# A nanobody against the RelE toxin of Atribacter laminatus

The target, addiction module toxin RelE: MCYIIGEPLMKIVFFPSEIRPNSRKYVEDKLSNISKKYPKFISLFEEIIHNLGKDYGREQFKIYQKIETITNLGDGLWELRCPKQSKSAVLRVYFAFSNLENNKIVLLDCEVKTDRKAKTRNAKKRLIEYRRWEEEEI

The starting nanobody: EVQLVESGGGLVQAGESLRLSCAASGSTFFIKEMGWYRQPPGKQREGVAAITDEGSTTYAESVKGRFAISKANAKNTVYLQMNSLRPEDTAVYYCKVKTLFFDYWGQGTQVTVSS

In silico complex, binder last:
């Protein structure tokens, strides 16, 4: 595999830091807690994010979609899954692309689940709030 | 995962200055703090200076006023400006990066201050 090293860097922000900078850091804290129990899932998550930040990141995004690591859930909501083909648990990270900045994503929620059913309710609510905030910033 | 490249150590005379650099690469989106530790000969590793992603700085009392930590406008590189060096500043200096998830350490660079 030939890596093409480049400069386009995705910007990552955590809900609700842009809307409420002094609020509790819900998504950051949740991911940090997950890293203590599931460090290998988080290491894989970091690898995926790193690869998306390379100049071939759009091409890599398409590969991740094809193998279902990244899934379009509709209405602007996306899911990143970090399965190791595990028999037990999967890390799910819910995100959206910014409407205001190219190559920026906002992390909306995350969870580690042993069953197949995703809990997207919080991520969907947060996306609605985030889109409203973006409209006000225009 | 984060890779750290340190530079700038060496041998200097007391009263002189050195500038250490540490460049982080790899999974750098989640860096929360970068800093410097040192291990003097025969002693335990001790904190020297740190800077957060928000720009807050901390210093050990023994270096306050002499050392300055900063980071480049392009993120992910931290510097330690060491002025008015003393023989007791002799140590292996280590870069440390804290991310949201993990801590990473550099390999260390020797700083030797002669009388």
């Amino acid at each position: 595999m030939c890596y093409i090293i480049g400069e386009p860097l995705m910007k990552i922000v955590f809900f609700p830091s842009e809307i409420r900078p002094n609020s509790r850091k819900y998504v950051e804290d949740k991911l940090s807690n997950i890293s203590k129990k599931y460090p290998k899932f988080i290491s894989l998550f970091e690898e995926i994010i790193h690869n998306l930040g390379k100049d071939y990141g759009r091409e890599q995004f398409k590969i991740y979609q094809k193998i279902e690591t990244i899934t379009n859930l509709g209405d602007g909501l996306w899911e990143l899954r970090c399965p190791k083909q595990s028999k037990s648990a999967v890390l799910r990270v819910y995100f959206a692309f910014s409407n205001l900045e190219n190559n920026k994503i906002v992390l909306l929620d995350c969870e580690v689940k042993t069953d197949r059913k995703a809990k997207t309710r919080n991520a969907k609510k947060r996306l609605i709030e985030y889109r409203r905030w973006e409209e006000e910033e225009i | 995962e984060v890779q750290l490249v340190e530079s700038g150590g060496g041998l200097v005379q007391a009263g002189e200055s050195l500038r250490l650099s540490c460049a982080a690469s790899g999974s750098t989106f989640f860096i929360k703090e970068m800093g410097w530790y040192r291990q003097p000969p025969g002693k335990q590793r001790e904190g020297v200076a740190a800077i957060t992603d928000e720009g807050s700085t901390t210093y050990a009392e023994s270096v306050k006023g002499r050392f300055a930590i900063s980071k480049a406008n392009a993120k992910n590189t931290v510097y330690l400006q060491m002025n008015s060096l003393r023989p007791e500043d002799t140590a292996v200096y280590y870069c440390k990066v804290k991310t949201l998830f993990f801590d990473y350490w550099g390999q260390g660079t020797q700083v030797t201050v002669s009388s």

The site spans the target's strand residues K11 to F14 and helical residues from E28 to G53. Initially, the binder's F29 and F30 (CDR1) cover target I12 and I49, while its L100, F101 and F102 (CDR3) stretch from target F14 to P39, I42 and E46.

All structures are predicted, and every binding verdict is computed from them, not measured. Numbering runs sequentially along each chain, without an antibody scheme. The parent is the best design so far.

## S56R + F102R

Is the predicted effect of S56R + F102R on affinity enhancing, neutral or detrimental?

Enhancing, and this becomes the parent. In CDR3, the ring that lay against target P39, I42 and E46 gives way to an arginine salt-bridged to E46. CDR2 position 56 has no lasting contact either way, so charge pairing is the likelier cause, though neither swap is tested alone.

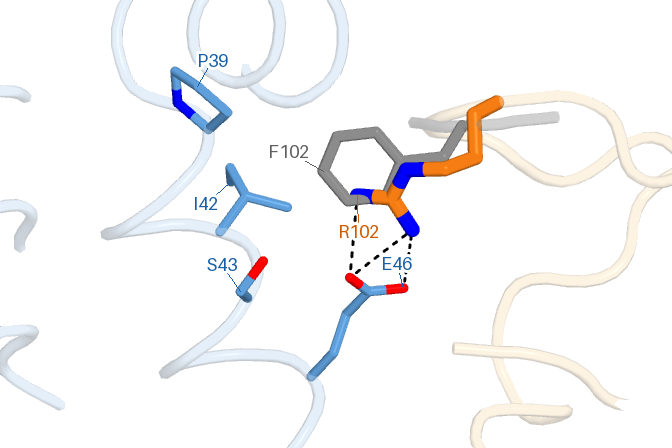
F102R near target P39, I42, S43 and E46, with the old side chain gray, the new one orange and target residues blue. The close-ups each come from a single predicted structure, whose polar contacts are dashed; only those that persist from model to model count as bonds in the text.

## G26S + L100V

Is G26S + L100V expected to bind worse than the parent?

Yes, far worse, with no reliable placement. Binder G26 had a backbone hydrogen bond to target H50, and binder L100 touched target F14, E28, L31 and S32. Valine may be too short, but either swap could be responsible.

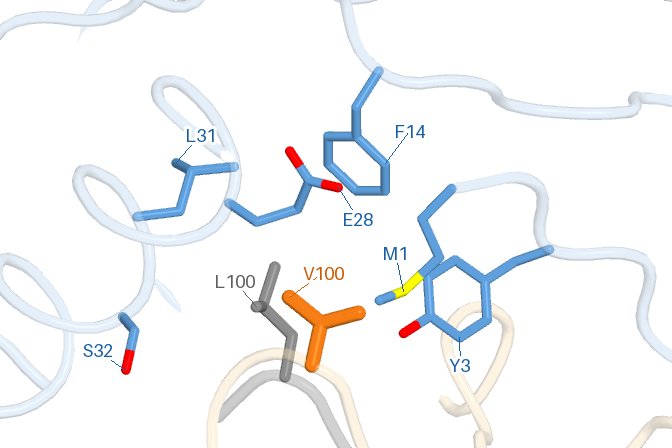
L100V beside target F14, E28, L31 and S32.

## F29L + R102F

Is F29L + R102F predicted to be the better binder?

No, it is predicted worse. Binder L29 keeps target L9 and I12 but loses M10, I49 and G53. Restoring binder F102 trades the salt bridge to target E46 for nonpolar contact. Both losses may matter.

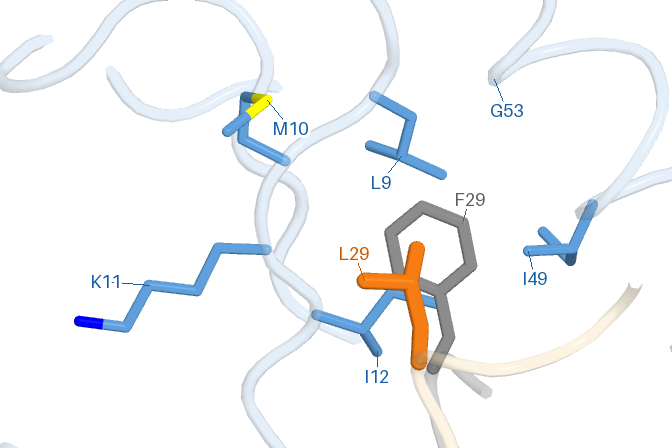
F29L among target L9, M10, I12, I49 and G53.

## F101Y

Does F101Y retain, exceed or fall short of the parent's modelled binding?

It falls far short, and its position becomes uncertain. Binder F101 nestles among target L31, S35, I42, F45 and E46. This largely nonpolar pocket probably accommodates an added hydroxyl poorly.

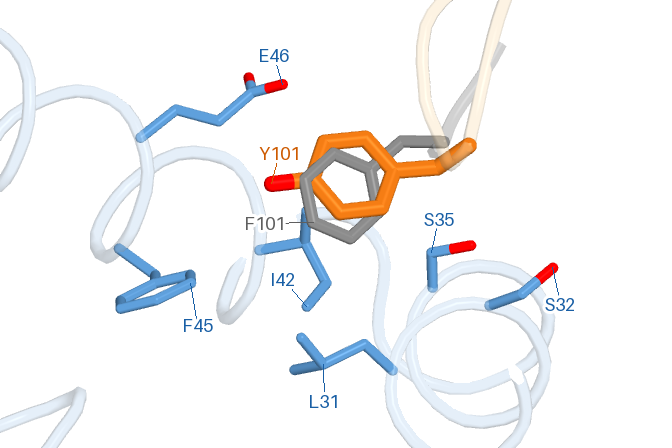
F101Y with target L31, S35, I42, F45 and E46.

## F30I

Is F30I a predicted upgrade?

No, a steep downgrade, without a dependable pose. The binder's F30 ring spans target I12, F14, F45, E46 and I49. Isoleucine is also hydrophobic, so the ring's size and flatness seem to matter.

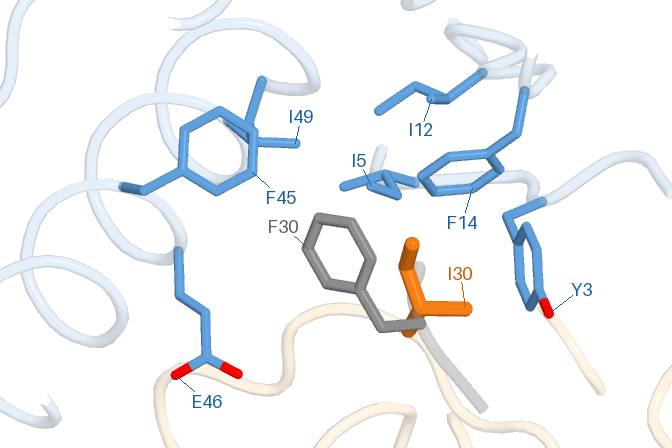
F30I facing target I12, F14, F45 and I49.

## F30L + F101A

How does F30L + F101A affect computed affinity?

It is strongly detrimental, and no convincing complex emerges. Both binder rings that meet target F45 are removed, probably leaving the hydrophobic patch underfilled.

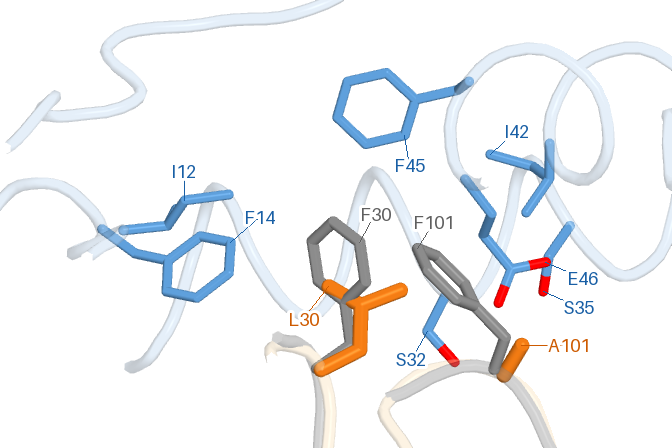
F30L + F101A laid onto the parent's pose, near target F14, I42 and F45.

## G26S + F101R

Is G26S + F101R a weaker predicted binder than the parent?

Yes, much weaker, with no trustworthy docking. A charge replaces the binder's ring beside target L31, I42 and F45, which would be costly to bury. A contribution from G26S, by target H50, cannot be excluded.

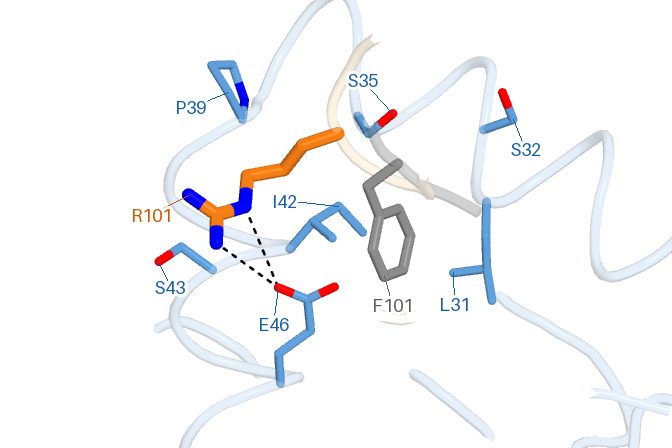
F101R near target L31, S35, I42 and E46.

## G26I

Does G26I come out ahead in the prediction?

Yes, and it is carried forward. Isoleucine only grazes target E46 and H50, and glycine's backbone bond to H50 disappears, as does binder K32's salt bridge to target E28. However, binder E1 now touches target K40, and the backbones of E1 and V2 hydrogen-bond to target E47 and S43. The benefit seems indirect, through a shifted fit that engages the N-terminus.

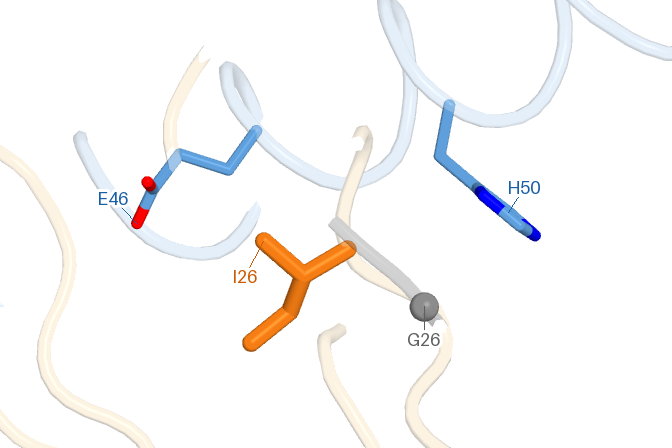
G26I beside target E46 and H50.

## T99R

Does T99R match, beat or trail the parent's predicted binding?

It trails badly and finds no settled position. In CDR3, T99 touches and hydrogen-bonds to target E46. Arginine could in principle pair with that acid, but is probably too long for this spot.

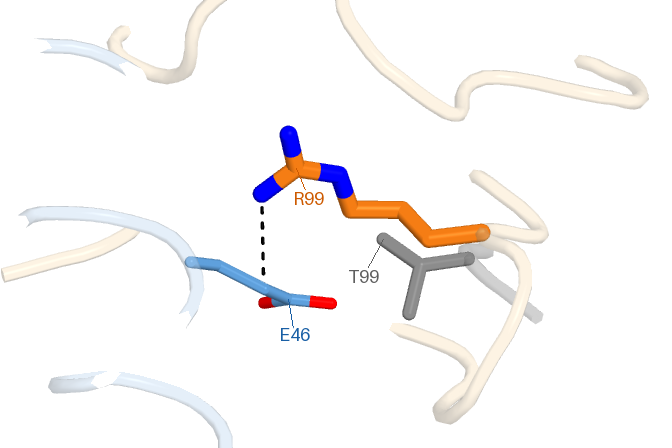
T99R next to target E46.

## K32N + T99P

Is K32N + T99P an upgrade in the model?

No, a major downgrade, leaving the pose unresolved. Binder K32 has no persistent contact in this parent, so suspicion falls on proline, which removes the hydroxyl bonded to target E46 and constrains the backbone. Neither swap is isolated.

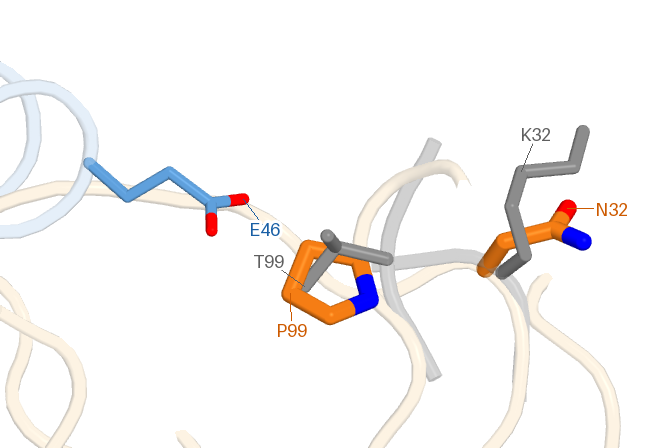
K32N + T99P laid onto the parent's pose, with target E46.

## F30I + F101L

Is F30I + F101L predicted to raise, preserve or lower affinity?

It lowers it sharply, with no credible arrangement. Aliphatic side chains replace the binder's rings against target F14 and F45. F30I was already damaging alone, so this says little about leucine at 101.

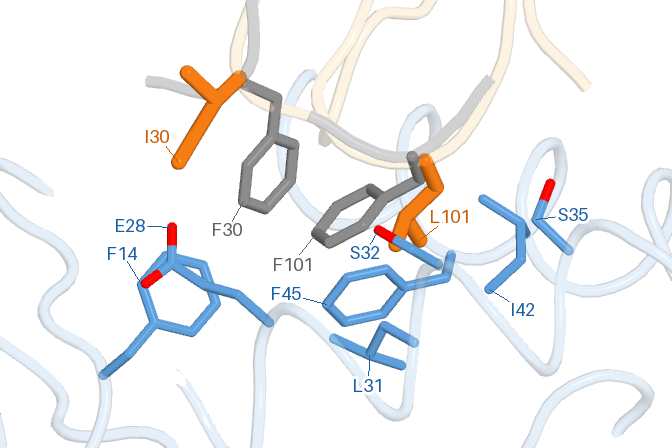
F30I + F101L laid onto the parent's pose, near target F14, L31, I42 and F45.

## T99K + R102M

Is T99K + R102M expected to bind less well than the parent?

Yes, far less well, and its placement is unreliable. Lysine removes the binder's short hydroxyl link to target E46. Binder R102 by now lies along target P39 and I42 and hydrogen-bonds to the P39 backbone, which methionine's side chain cannot replicate. Either loss could count.

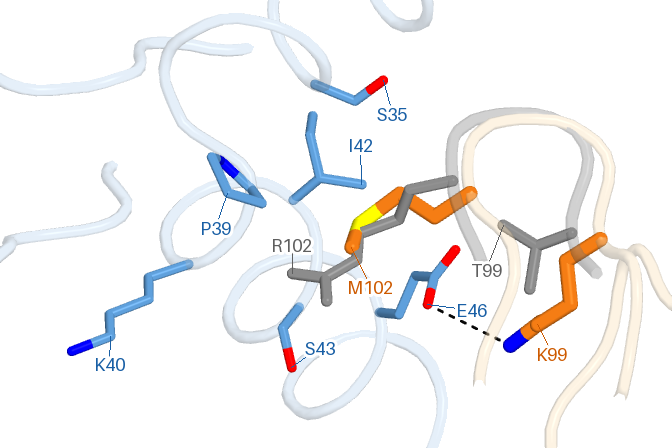
T99K + R102M near target P39, I42, S43 and E46.

## T99S

Is T99S predicted to be the stronger binder?

Yes, and it becomes the parent. Serine keeps the hydrogen bond to target E46 with less bulk against it, and binder V2 and I26 now touch E46. Binder F101 gains target E28 but loses F45. Removing the methyl may let neighboring residues settle closer.

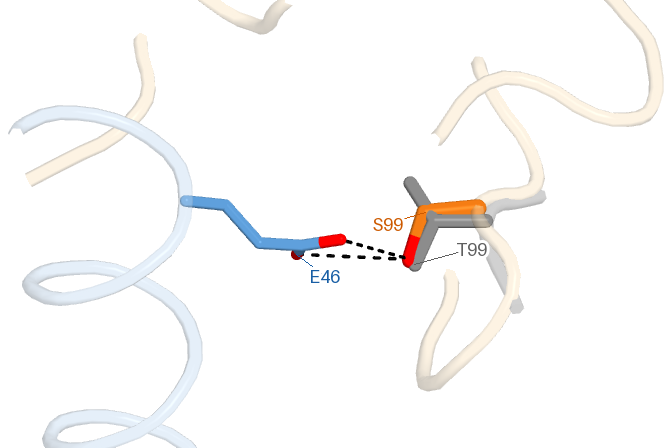
T99S beside target E46.

## L100I

Does L100I retain, exceed or fall short of the parent's computed binding?

It roughly retains it, and the parent stays. Isoleucine still meets target F14, although the backbone bond to target S32 is absent. Similar hydrophobic bulk appears sufficient.

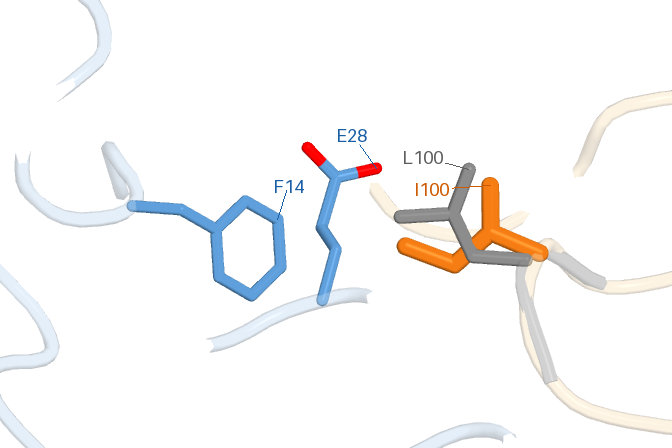
L100I with target F14 and E28.

## F101Y on the current parent

Is F101Y a predicted upgrade in this background?

No, a downgrade, though milder than before. Tyrosine keeps target L31, S32, S35 and I42 but loses F14, E28 and E46. Neighboring binder L100 lets go of target F14 and S32, and a new bond from binder S25 to target E47 evidently cannot compensate. The hydroxyl seems to unsettle CDR3.

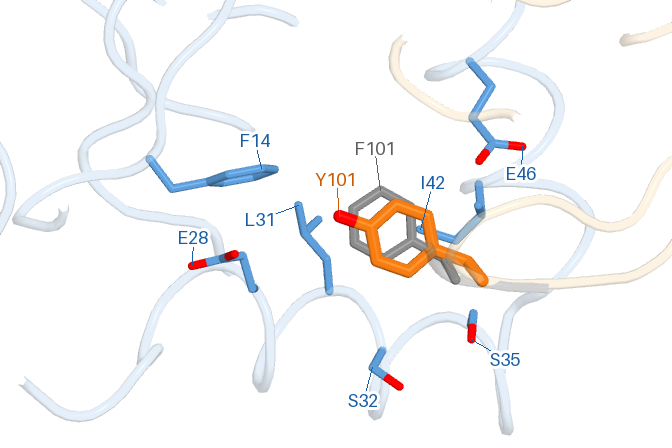
F101Y among target F14, E28, L31, S32 and I42.

## S27Y + F29R

What effect is S27Y + F29R predicted to have on affinity?

An enhancing one, and both swaps are kept. Binder S27 touched only target H50, whereas tyrosine reaches I12, I49, H50 and G53. Binder R29 gives up the old ring's nonpolar contact with target I12 and F14 and forms a salt bridge to E18, despite the like charge of nearby K11. Both new residues hydrogen-bond to the target's I12 backbone. Tyrosine plausibly takes over the hydrophobic role, but the credit cannot be divided.

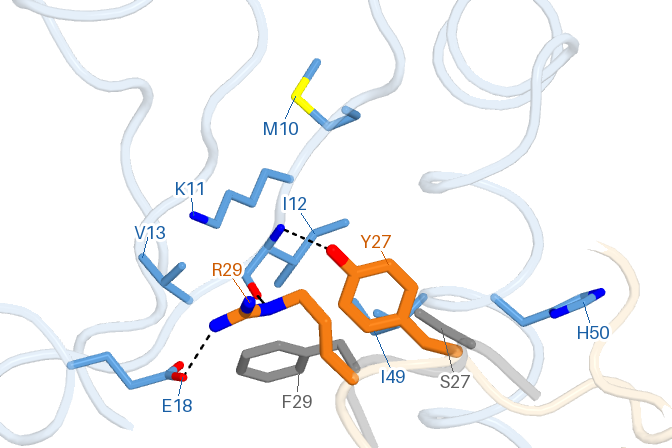
S27Y + F29R with target K11, I12, E18, I49 and H50.

## Y27W + F101P

Is Y27W + F101P worse in predicted binding than the parent?

Yes, far worse, with no well-defined complex. Tryptophan lacks the hydroxyl that binder Y27 offers the target's I12 backbone, and proline probably cannot fill the pocket at target L31, I42 and F45. Their separate costs are unknown.

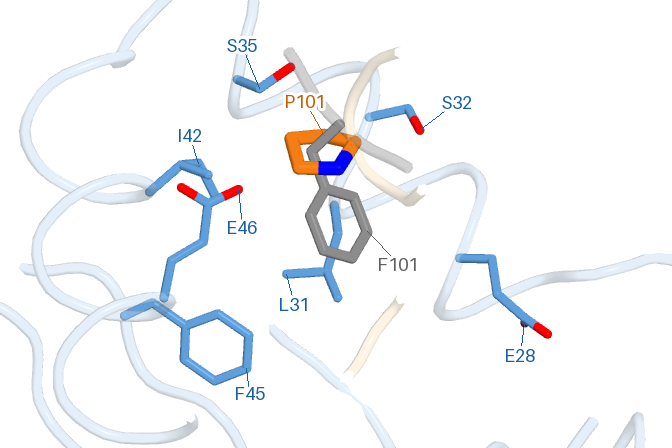
F101P facing target L31, I42, F45 and E46.

## What does this target want from a binder?

The best design carries G26I + S27Y + F29R + S56R + T99S + F102R and is predicted to bind far better than the start, with a confidently modelled interface.

Its sequence: EVQLVESGGGLVQAGESLRLSCAASIYTRFIKEMGWYRQPPGKQREGVAAITDEGRTTYAESVKGRFAISKANAKNTVYLQMNSLRPEDTAVYYCKVKSLFRDYWGQGTQVTVSS

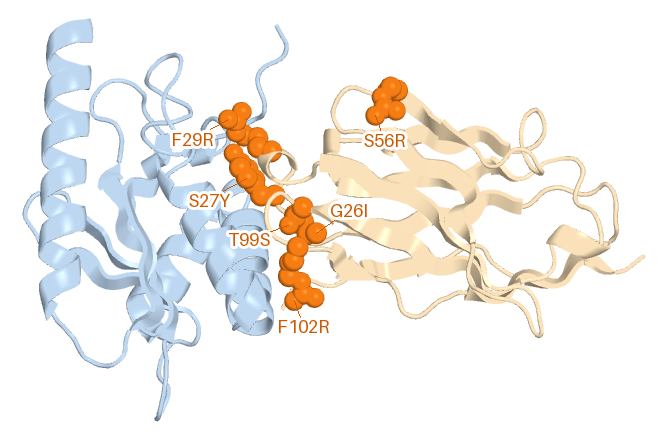
The final complex, with the target pale blue, the binder pale orange and changed side chains as orange spheres.

The predictions favor phenylalanines at binder positions 30 and 101, covering the target's hydrophobic patch of F14, L31, I42, F45 and I49. Leucine or isoleucine suits binder 100. At binder 99 they favor a small hydroxyl directed at target E46, with serine ahead of threonine.

Around that core, they favor binder Y27 and R29 together along the target's strand at I12, and R102 beside target P39, though these were introduced in paired swaps. Isoleucine at binder 26 seems to help the N-terminus engage target K40, S43 and E47. Binder R56 has no demonstrated role.

The predictions argue against replacing either core phenylalanine, even with tyrosine at 101, and against long basic side chains at 99, however attractive the nearby target E46 looks.